The target is a YbhB/YbcL family Raf kinase inhibitor-like protein from Pseudomonadota, possibly just one domain of it. The binder is an antibody Fv, with VH and VL each numbered sequentially. All structures and binding outcomes here are computational predictions, and none has been measured.

Target sequence: MTPQVFADSPPVKKVYDTIVLHSASLSQNATIDNKQVYKGFGCEGENLSPQISWEGIPAEAKSLALTYYDPDAPSGSGWWHWTVFNIPTSVAEIPEGVSGTDAMPKGAIEGRTDFGESKFGGSCPPVGDKPHRYFLTLHALDVEKLDLDAHAPGAMVGYFINAHSLGQAQIMAVYGR

Starting antibody: VH: QVQLVQSGAEVKKPGSSVKVSCKASGGIDRYFSISWVRQAPGQGLEWMGWIIIGYSFKNYAQKFQGRVIITADESSNTAYMELNSLKSEDTAVYYCAKLVDYYSIFEDDLDDDDIDIWGQGTMVTVSS VL: DIVLTQTPLSLPVSLGDQASISCRSSQSVVGYYGMSTFHWYLQKPGQSPKLLIYKISNRASGVPDRFSGSGSGTDFTLKISRVEAEDLGVYFCSQVAHPNIATFGAGTKLELK

Predicted starting complex, target first:
């Protein structure tokens, strides 16, 4: 496929597939460990943010963003468990359990989750549901900063990430109770 | 104290469009949200959609998808609701409101900033 | 997708009566994480609606203690221990689904016999 730039239309963004995402906390198609299970609403997890590291960020990227999203929540718009944006492209890892602490990358902002707090909220699907899918996604963005702050709701953060995404990589894990 | 003031009543013909304005005064932050809710004569309340004024981030009720356009002008703190292809059943009072949001479920009590705020309503009459 | 069904649609009373209004949800409105999104509104004649009870049982600021809300799951009740003239109007139940999708009942008109 050879994309073309239209002479009298806005520039067409390239979509890169070079990003590789790794996690010591979450594995593709694996059941989520108690470490990444929520503490509250009947769940007794440790609520630790997952370790994530990456490589293959396009040279055109000006910032990175991370989301943790459950599309299977019966809320009509899924459940945004974690958003992190304005991550500097010099950063290649977020250690386990650093959400809500000064150990988060400098410049990065954690948005408001659907639990109402601006920090990681672990898995806690309704008892008896089929296991829910949880997507940990890293995006490379074409802007240095999103004009959002920690009060931005997850769906809004996701909307602006998608408007600026140059490419992504994700890990999908599952949890049921 | 935030107040919501709406544009005046309108009489419209079937097939036309109406655009109702809602100005927020009294100081709002960039995440201030407005819902549009209508009430036909003698009927209940029907939610149409909402918008975050500072970012023009919006959603529509499925029933109105394709007919309603909700917009905002951050510089004037004004939201707009435009309803197209008007029919006689669209005759109603149209309210803008700051409703108690979903995240209030995490609060023990509502404070003055969490209380609902309603505009005065705008009567739209659709008749030939 | 949630439908709220109020009964009765009209409730004639004498001043001083106890009044009871029911609202039934087609699905549980206690959120799937156990959190409540259920509210009651009062619309007095010629006025916009106004929050009366939030999160099932909490009175909004300025609401007299003769108003009480109760319920769980799909069944909810608003009670007025002694109706006063200022209580006349239309009562709506409501719920808010994530992220901020509101649903209203059809209303119950509280009116004098």
């Amino acid at each position: 496929m050879t994309p073309q730039v239209f002479a009298d239309s806005p520039p067409v963004k390239k979509v890169y597939d070079t990003i590789v995402l790794h996690s010591a906390s979450l594995s593709q198609n694996a059941t989520i460990d108690n470490k990444q299970v929520y503490k509250g609403f009947g769940c007794e997890g440790e609520n630790l943010s997952p370790q994530i590291s990456w490589e293959g960020i396009p040279a055109e990227a000006k910032s990175l963003a991370l989301t943790y999203y459950d599309p299977d929540a019966p809320s009509g718009s899924g459940w945004w468990h974690w958003t992190v944006f304005n991550i500097p492209t010099s950063v290649a890892e977020i250690p386990e359990g650093v959400s809500g602490t000064d150990a988060m990358p400098k410049g990065a902002i954690e948005g408001r989750t659907d639990f109402g707090e601006s920090k990681f909220g672990g898995s806690c699907p309704p008892v008896g549901d089929k296991p829910h899918r949880y997507f940990l996604t890293l995006h490379a963005l074409d802007v240095e900063k999103l004009d959002l702050d920690a009060h931005a709701p997850g769906a809004m953060v996701g909307y602006f990430i998608n408007a600026h995404s140059l490419g992504q990589a994700q890990i999908m894990a599952v949890y049921g109770r | 104290q935030v107040q919501l003031v709406q544009s005046g009543a309108e009489v419209k013909k079937p097939g036309s469009s109406v655009k109702v304005s809602c100005k927020a005064s009294g100081g709002i932050d960039r995440y201030f949200s407005i819902s549009w809710v209508r009430q036909a004569p003698g009927q209940g309340l029907e939610w149409m959609g909402w918008i975050i004024i500072g970012y023009s981030f919006k959603n529509y009720a499925q029933k109105f998808q394709g007919r309603v356009i909700i917009t905002a002008d951050e510089s004037s703190n004004t939201a707009y609701m435009e309803l197209n292809s008007l029919k006689s059943e669209d005759t109603a009072v149209y309210y803008c409101a700051k409703l108690v949001d979903y995240y209030s479920i995490f609060e023990d009590d509502l404070d003055d900033d969490d209380i609902d705020i309603w505009g005065q309503g705008t009567m739209v009459t659709v008749s030939s | 997708d949630i439908v709220l069904t109020q009964t009765p649609l009209s409730l004639p009373v004498s001043l001083g009566d106890q009044a009871s209004i029911s609202c039934r949800s087609s699905q549980s409105v206690v959120g799937y994480y156990g959190m409540s999104t259920f509210h009651w509104y009062l619309q007095k004649p010629g006025q916009s609606p106004k929050l009366l009870i939030y999160k099932i049982s909490n009175r909004a600021s300025g609401v007299p203690d003769r108003f009480s809300g109760s319920g769980s799951g799909t069944d909810f009740t608003l009670k007025i221990s002694r109706v006063e003239a200022e209580d006349l109007g239309v009562y709506f139940c409501s719920q808010v689904a994530h992220p901020n999708i509101a649903t209203f009942g059809a209303g119950t008109k509280l009116e004098l016999k």

The site is mostly loops, with a short helix alongside. VH CDR-H1 and CDR-H2 cover the target's D147 to F160, including the helical M156 and Y159. CDR-H3 reaches target R112 to G116, while VL meets a hydrophobic patch around target F41, W79 and P126. The starting antibody is the first baseline, the best design so far against which each variant is judged.

What happens with VH R30G and VL Y33R? Predicted affinity falls sharply, and no reliable pose emerges. In the baseline, VH R30 forms a salt bridge with target D147, which glycine cannot make. VL Y33 rests against target F41, W79 and F115 and hydrogen-bonds to the C124 backbone. Arginine may suit that aromatic patch poorly, but either mutation could be responsible.

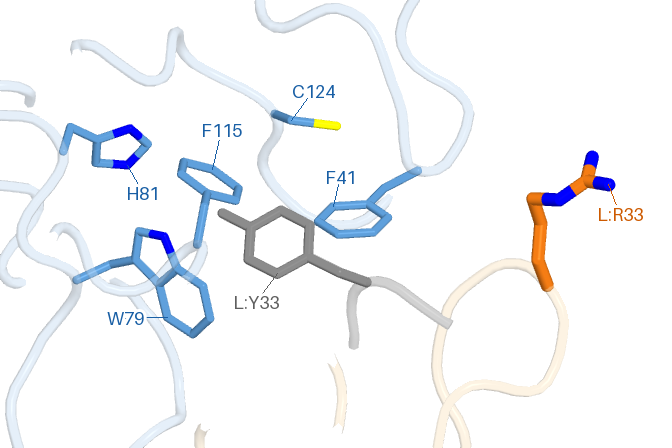
VL Y33R near target F41, W79, F115 and C124, with the old side chain gray, the new one orange and target residues blue. Here and below, any dashes link polar atoms that lie close in one sampled model; a bond that most other predictions lack is treated as absent in the text.

How do VH Y31E and F57L fare? The pair is computed to be strongly unfavorable, leaving the binding geometry uncertain. VH Y31 hydrogen-bonds to target D149 and lies along H151 to P153 and M156, so glutamate could bring one acid up against another. Leucine may also cover less of the target helix than F57, which touches A155, M156 and Y159.

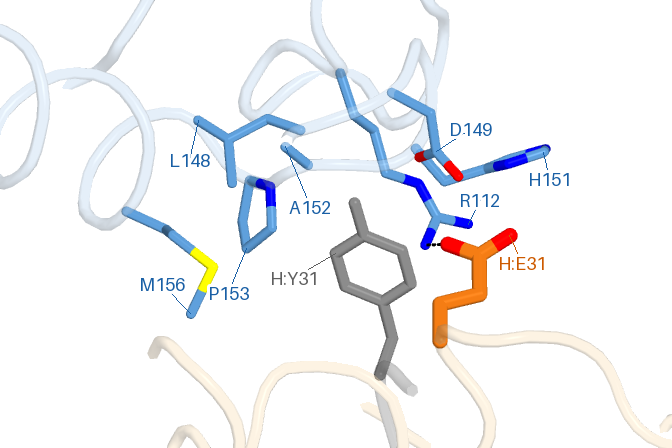
VH Y31E beside target D149, H151, P153 and M156.

What about VH Y102N with VL Y32N? This variant is expected to be a much weaker binder and has no dependable pose. Both tyrosines touch target W79, and VL Y32 also meets A73, P74 and P126. Small, polar asparagines probably give up much of that nonpolar contact.

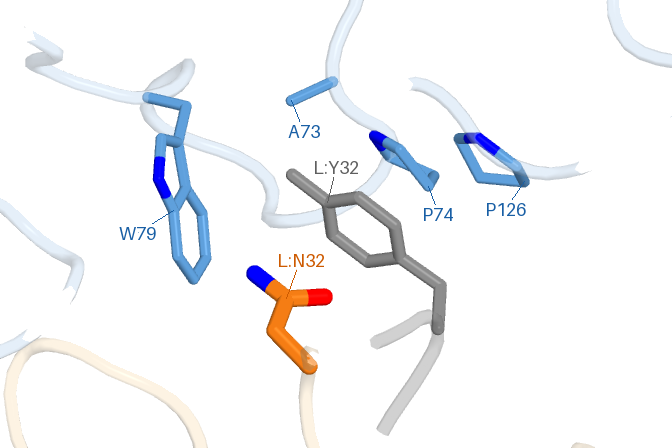
VL Y32N with target A73, P74, W79 and P126.

Do VH Y103K and VL Y32W change the picture? They are expected to hurt. VH Y103 lies against target R112 and hydrogen-bonds to D114, whereas lysine loses those contacts and puts a positive charge near R112, a likely repulsion. Despite its size, tryptophan at VL 32 keeps only W79 among the tyrosine's partners.

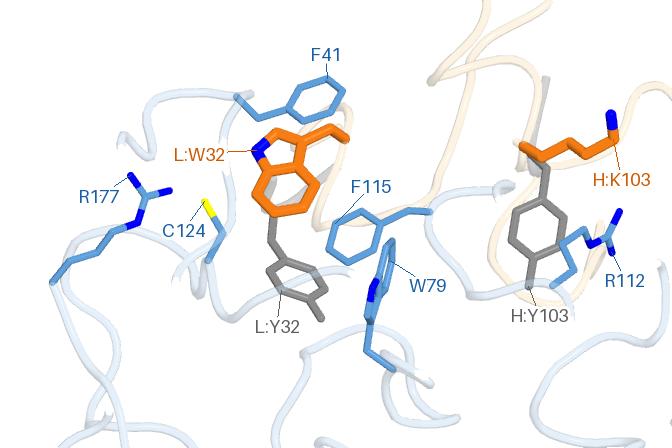
VL Y32W and VH Y103K among target F41, W79, R112 and F115.

What comes of VL Y33D and G34F? Predicted affinity rises, and this variant becomes the baseline. VL D33 trades the tyrosine's contacts for packing against target A73, P74 and W79 and a hydrogen bond to H132, although it sits near the like-charged D70. VL F34 reaches target P74 and S75, where glycine had no stable contact. CDR-L1 appears to resettle, with Y32 now covering target F41 and C124, so the gain may belong to the loop as a whole.

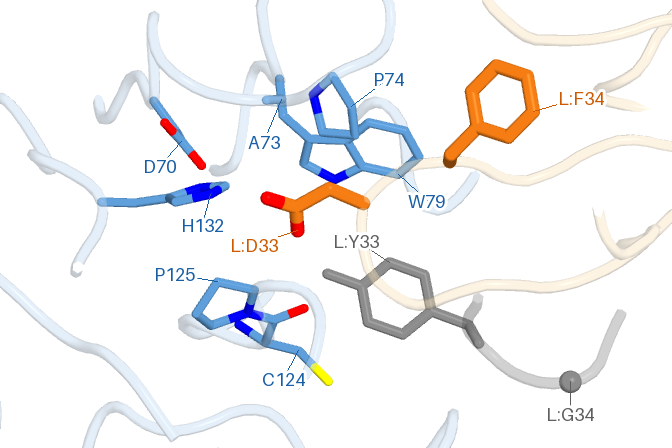
VL Y33D and G34F near target D70, A73, P74, W79 and H132.

Where do VH F57S, VH K58V and VL D33N lead? The combination is computed to be unfavorable. Serine loses the contacts of VH F57 with target F6, A155 and M156, and VH Y55 slips off L148 and F160. VH K58 only grazed target Q4, and valine makes no lasting contact. Asparagine at VL 33 removes the charge near target D70 but also loses the H132 hydrogen bond and the W79 contact. Any electrostatic relief seems to be outweighed.

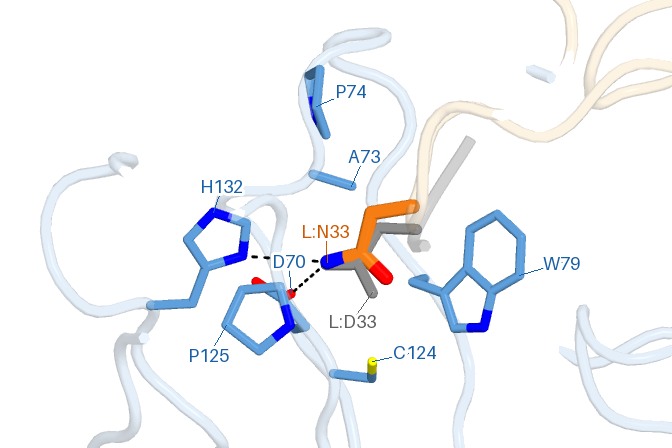
VL D33N alongside target D70, P74, W79 and H132.

How does the interface take VH Y31H with VL V30D and Y32V? The set is expected to help, and all three mutations carry forward. VH H31 keeps the hydrogen bond to target D149 and gives up P153 and M156, while VH I52 picks up M156. VL V32 retains only F41 and C124 from the tyrosine's broader footprint, and VL 30 has no stable target contact before or after. These contacts do not readily explain the gain.

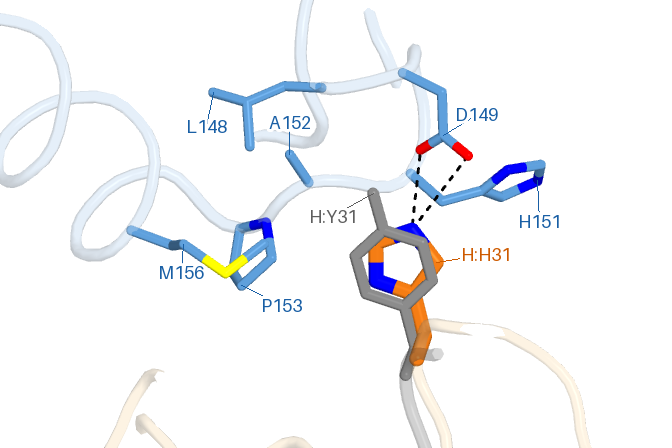
VH Y31H next to target D149, H151, A152 and M156.

What is the effect of VH Y102F and Y103H? Predicted affinity drops steeply, and the pose becomes unreliable. In this baseline, VH Y102 hydrogen-bonds to the backbone of target D114, a bond that phenylalanine, lacking a hydroxyl, may be unable to keep. Histidine also offers a smaller ring against target R112 and G116.

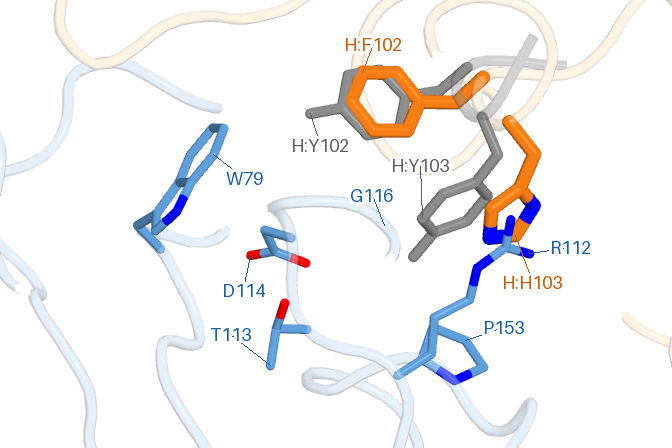
VH Y102F and Y103H near target R112, D114 and G116.

And VH F57Y with F106L? The result is expected to be a weaker binder. Each new side chain keeps its predecessor's target partners: A155, M156 and Y159 for VH 57, and F115 and G116 for VH 106. VH I52 does lose M156, but the contacts otherwise say little about the cause.

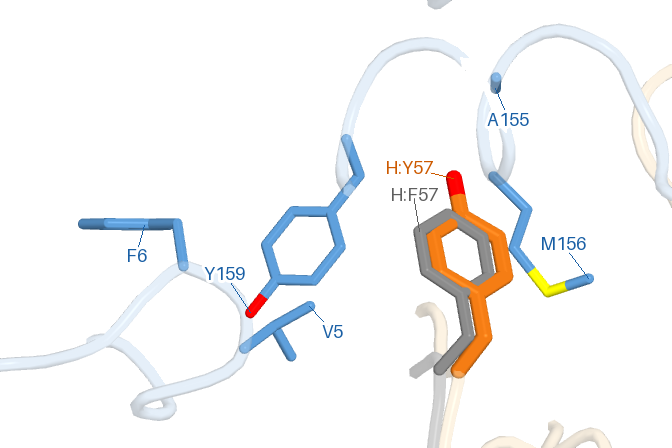
VH F57Y by target A155, M156 and Y159.

What do VL V32I and H98R do? They are computed to be favorable and join the baseline. VL H98 hydrogen-bonded to target S77 and D114. Arginine forms a salt bridge with D114, hydrogen-bonds to S75 and the G78 backbone, and leans on W79. Its long, positively charged side chain plausibly suits this mix of acid, polar groups and aromatic ring. Meanwhile, VL I32 keeps target F41 and exchanges C124 for W79, F115 and P126, so both mutations may contribute.

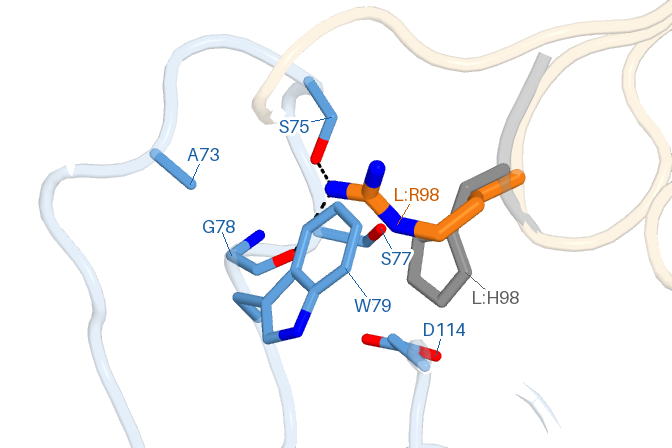
VL H98R among target S75, S77, G78, W79 and D114.

How do VH H31Y, VH S33A and VL R98H play out? They are expected to hurt badly. Histidine at VL 98 returns to target S77 and D114, giving up the salt bridge and the contacts with S75, G78 and W79. VH Y31 regains target P153 and M156 as VH I52 loses M156, and neither residue at VH 33 holds a target contact. Losing the arginine's network is a plausible cause, though it is not isolated here.

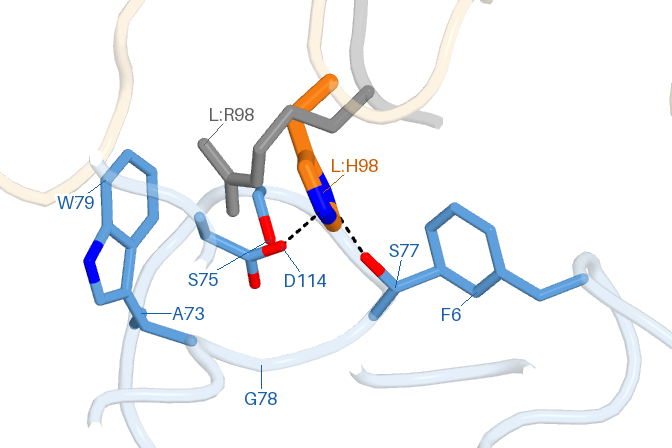
VL R98H with target S75, S77, G78, W79 and D114.

What follows from VH Y102K with VL D33V and F34Y? Predicted affinity falls a long way, with no trustworthy pose. Lysine replaces the VH tyrosine that bonds to the target D114 backbone. In VL, valine removes a charge near target D70 and D129, and tyrosine adds a hydroxyl to the ring touching P74. The damage cannot be assigned to any one of them.

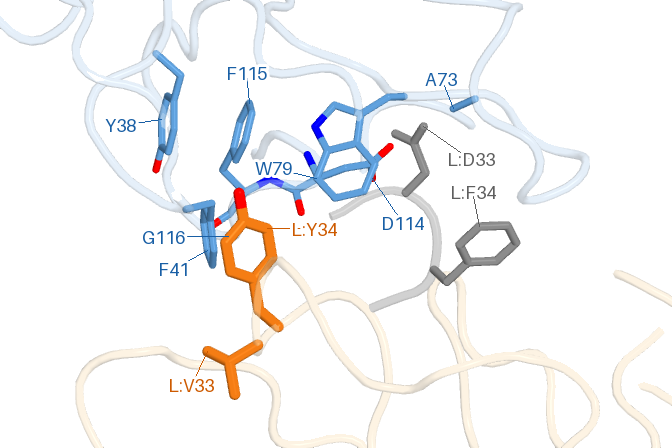
VL D33V and F34Y shown with target F41, A73, W79 and F115.

What does pairing VH Y55W with F106V bring? It is computed to be highly unfavorable, and the complex cannot be placed with confidence. VH Y55 nestles against target L148, M156 and F160, where tryptophan may be too bulky. Valine may be too short to replace VH F106 against target F115 and G116.

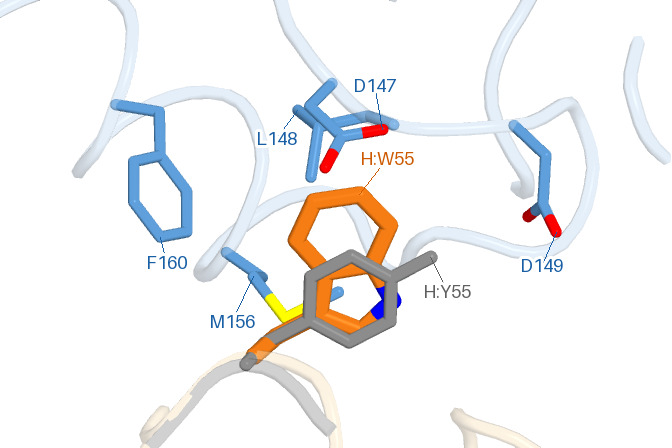
VH Y55W beside target L148, M156 and F160.

How about VH F106D and VL D33W? This is expected to be a far weaker binder, again without a settled pose. Aspartate puts a charge where VH F106 met target F115, which is probably costly. Tryptophan could also crowd the space that VL D33 occupies by target A73, P74 and P126.

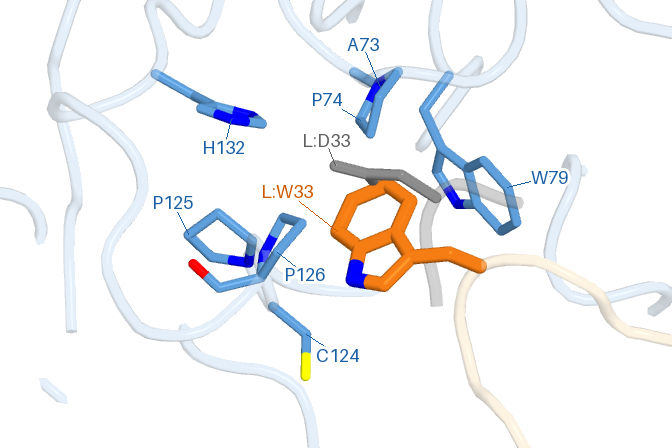
VL D33W near target A73, P74, W79 and P126.

The best design overall carries VH Y31H and VL V30D, Y32I, Y33D, G34F and H98R. It has a confidently modeled interface and is expected to bind much more strongly than the start.

Final antibody: VH: QVQLVQSGAEVKKPGSSVKVSCKASGGIDRHFSISWVRQAPGQGLEWMGWIIIGYSFKNYAQKFQGRVIITADESSNTAYMELNSLKSEDTAVYYCAKLVDYYSIFEDDLDDDDIDIWGQGTMVTVSS VL: DIVLTQTPLSLPVSLGDQASISCRSSQSVDGIDFMSTFHWYLQKPGQSPKLLIYKISNRASGVPDRFSGSGSGTDFTLKISRVEAEDLGVYFCSQVARPNIATFGAGTKLELK

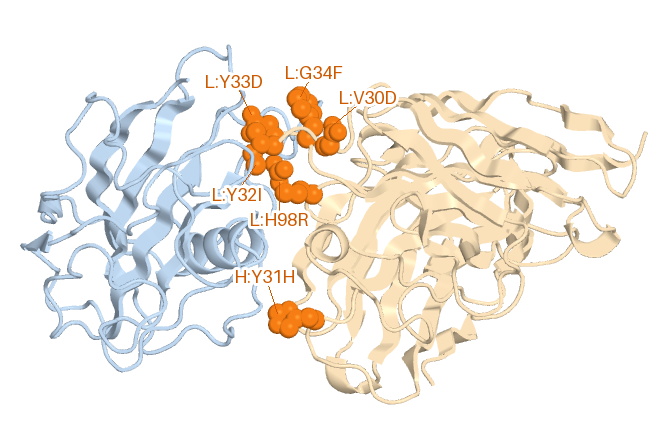
The final complex, with the target pale blue, the antibody pale orange and side chains that differ from the start as orange spheres.

So what does this target want? Because mutations always came in groups, each preference is an inference. In VH, the predictions favor keeping the aromatic framework of the interface: Y55 and F57 on the helix around target M156, and Y102, Y103 and F106 along target R112 to G116. At the acidic edge, they favor R30 opposite target D147 and a hydrogen-bonding histidine at 31 opposite D149.

In VL, they favor a branched hydrophobic residue at 32 against target F41 and W79, phenylalanine at 34 on P74, and arginine at 98 to engage D114 and the S75 to G78 loop. VL 33 fares best as aspartate despite the nearby target acids, so an apparent charge mismatch is not always worth removing. The predictions argue against a positive charge facing target R112, an acid facing D149, and reshaping the VH aromatics in CDR-H2 and CDR-H3, where even conservative swaps appear only in variants expected to bind more weakly.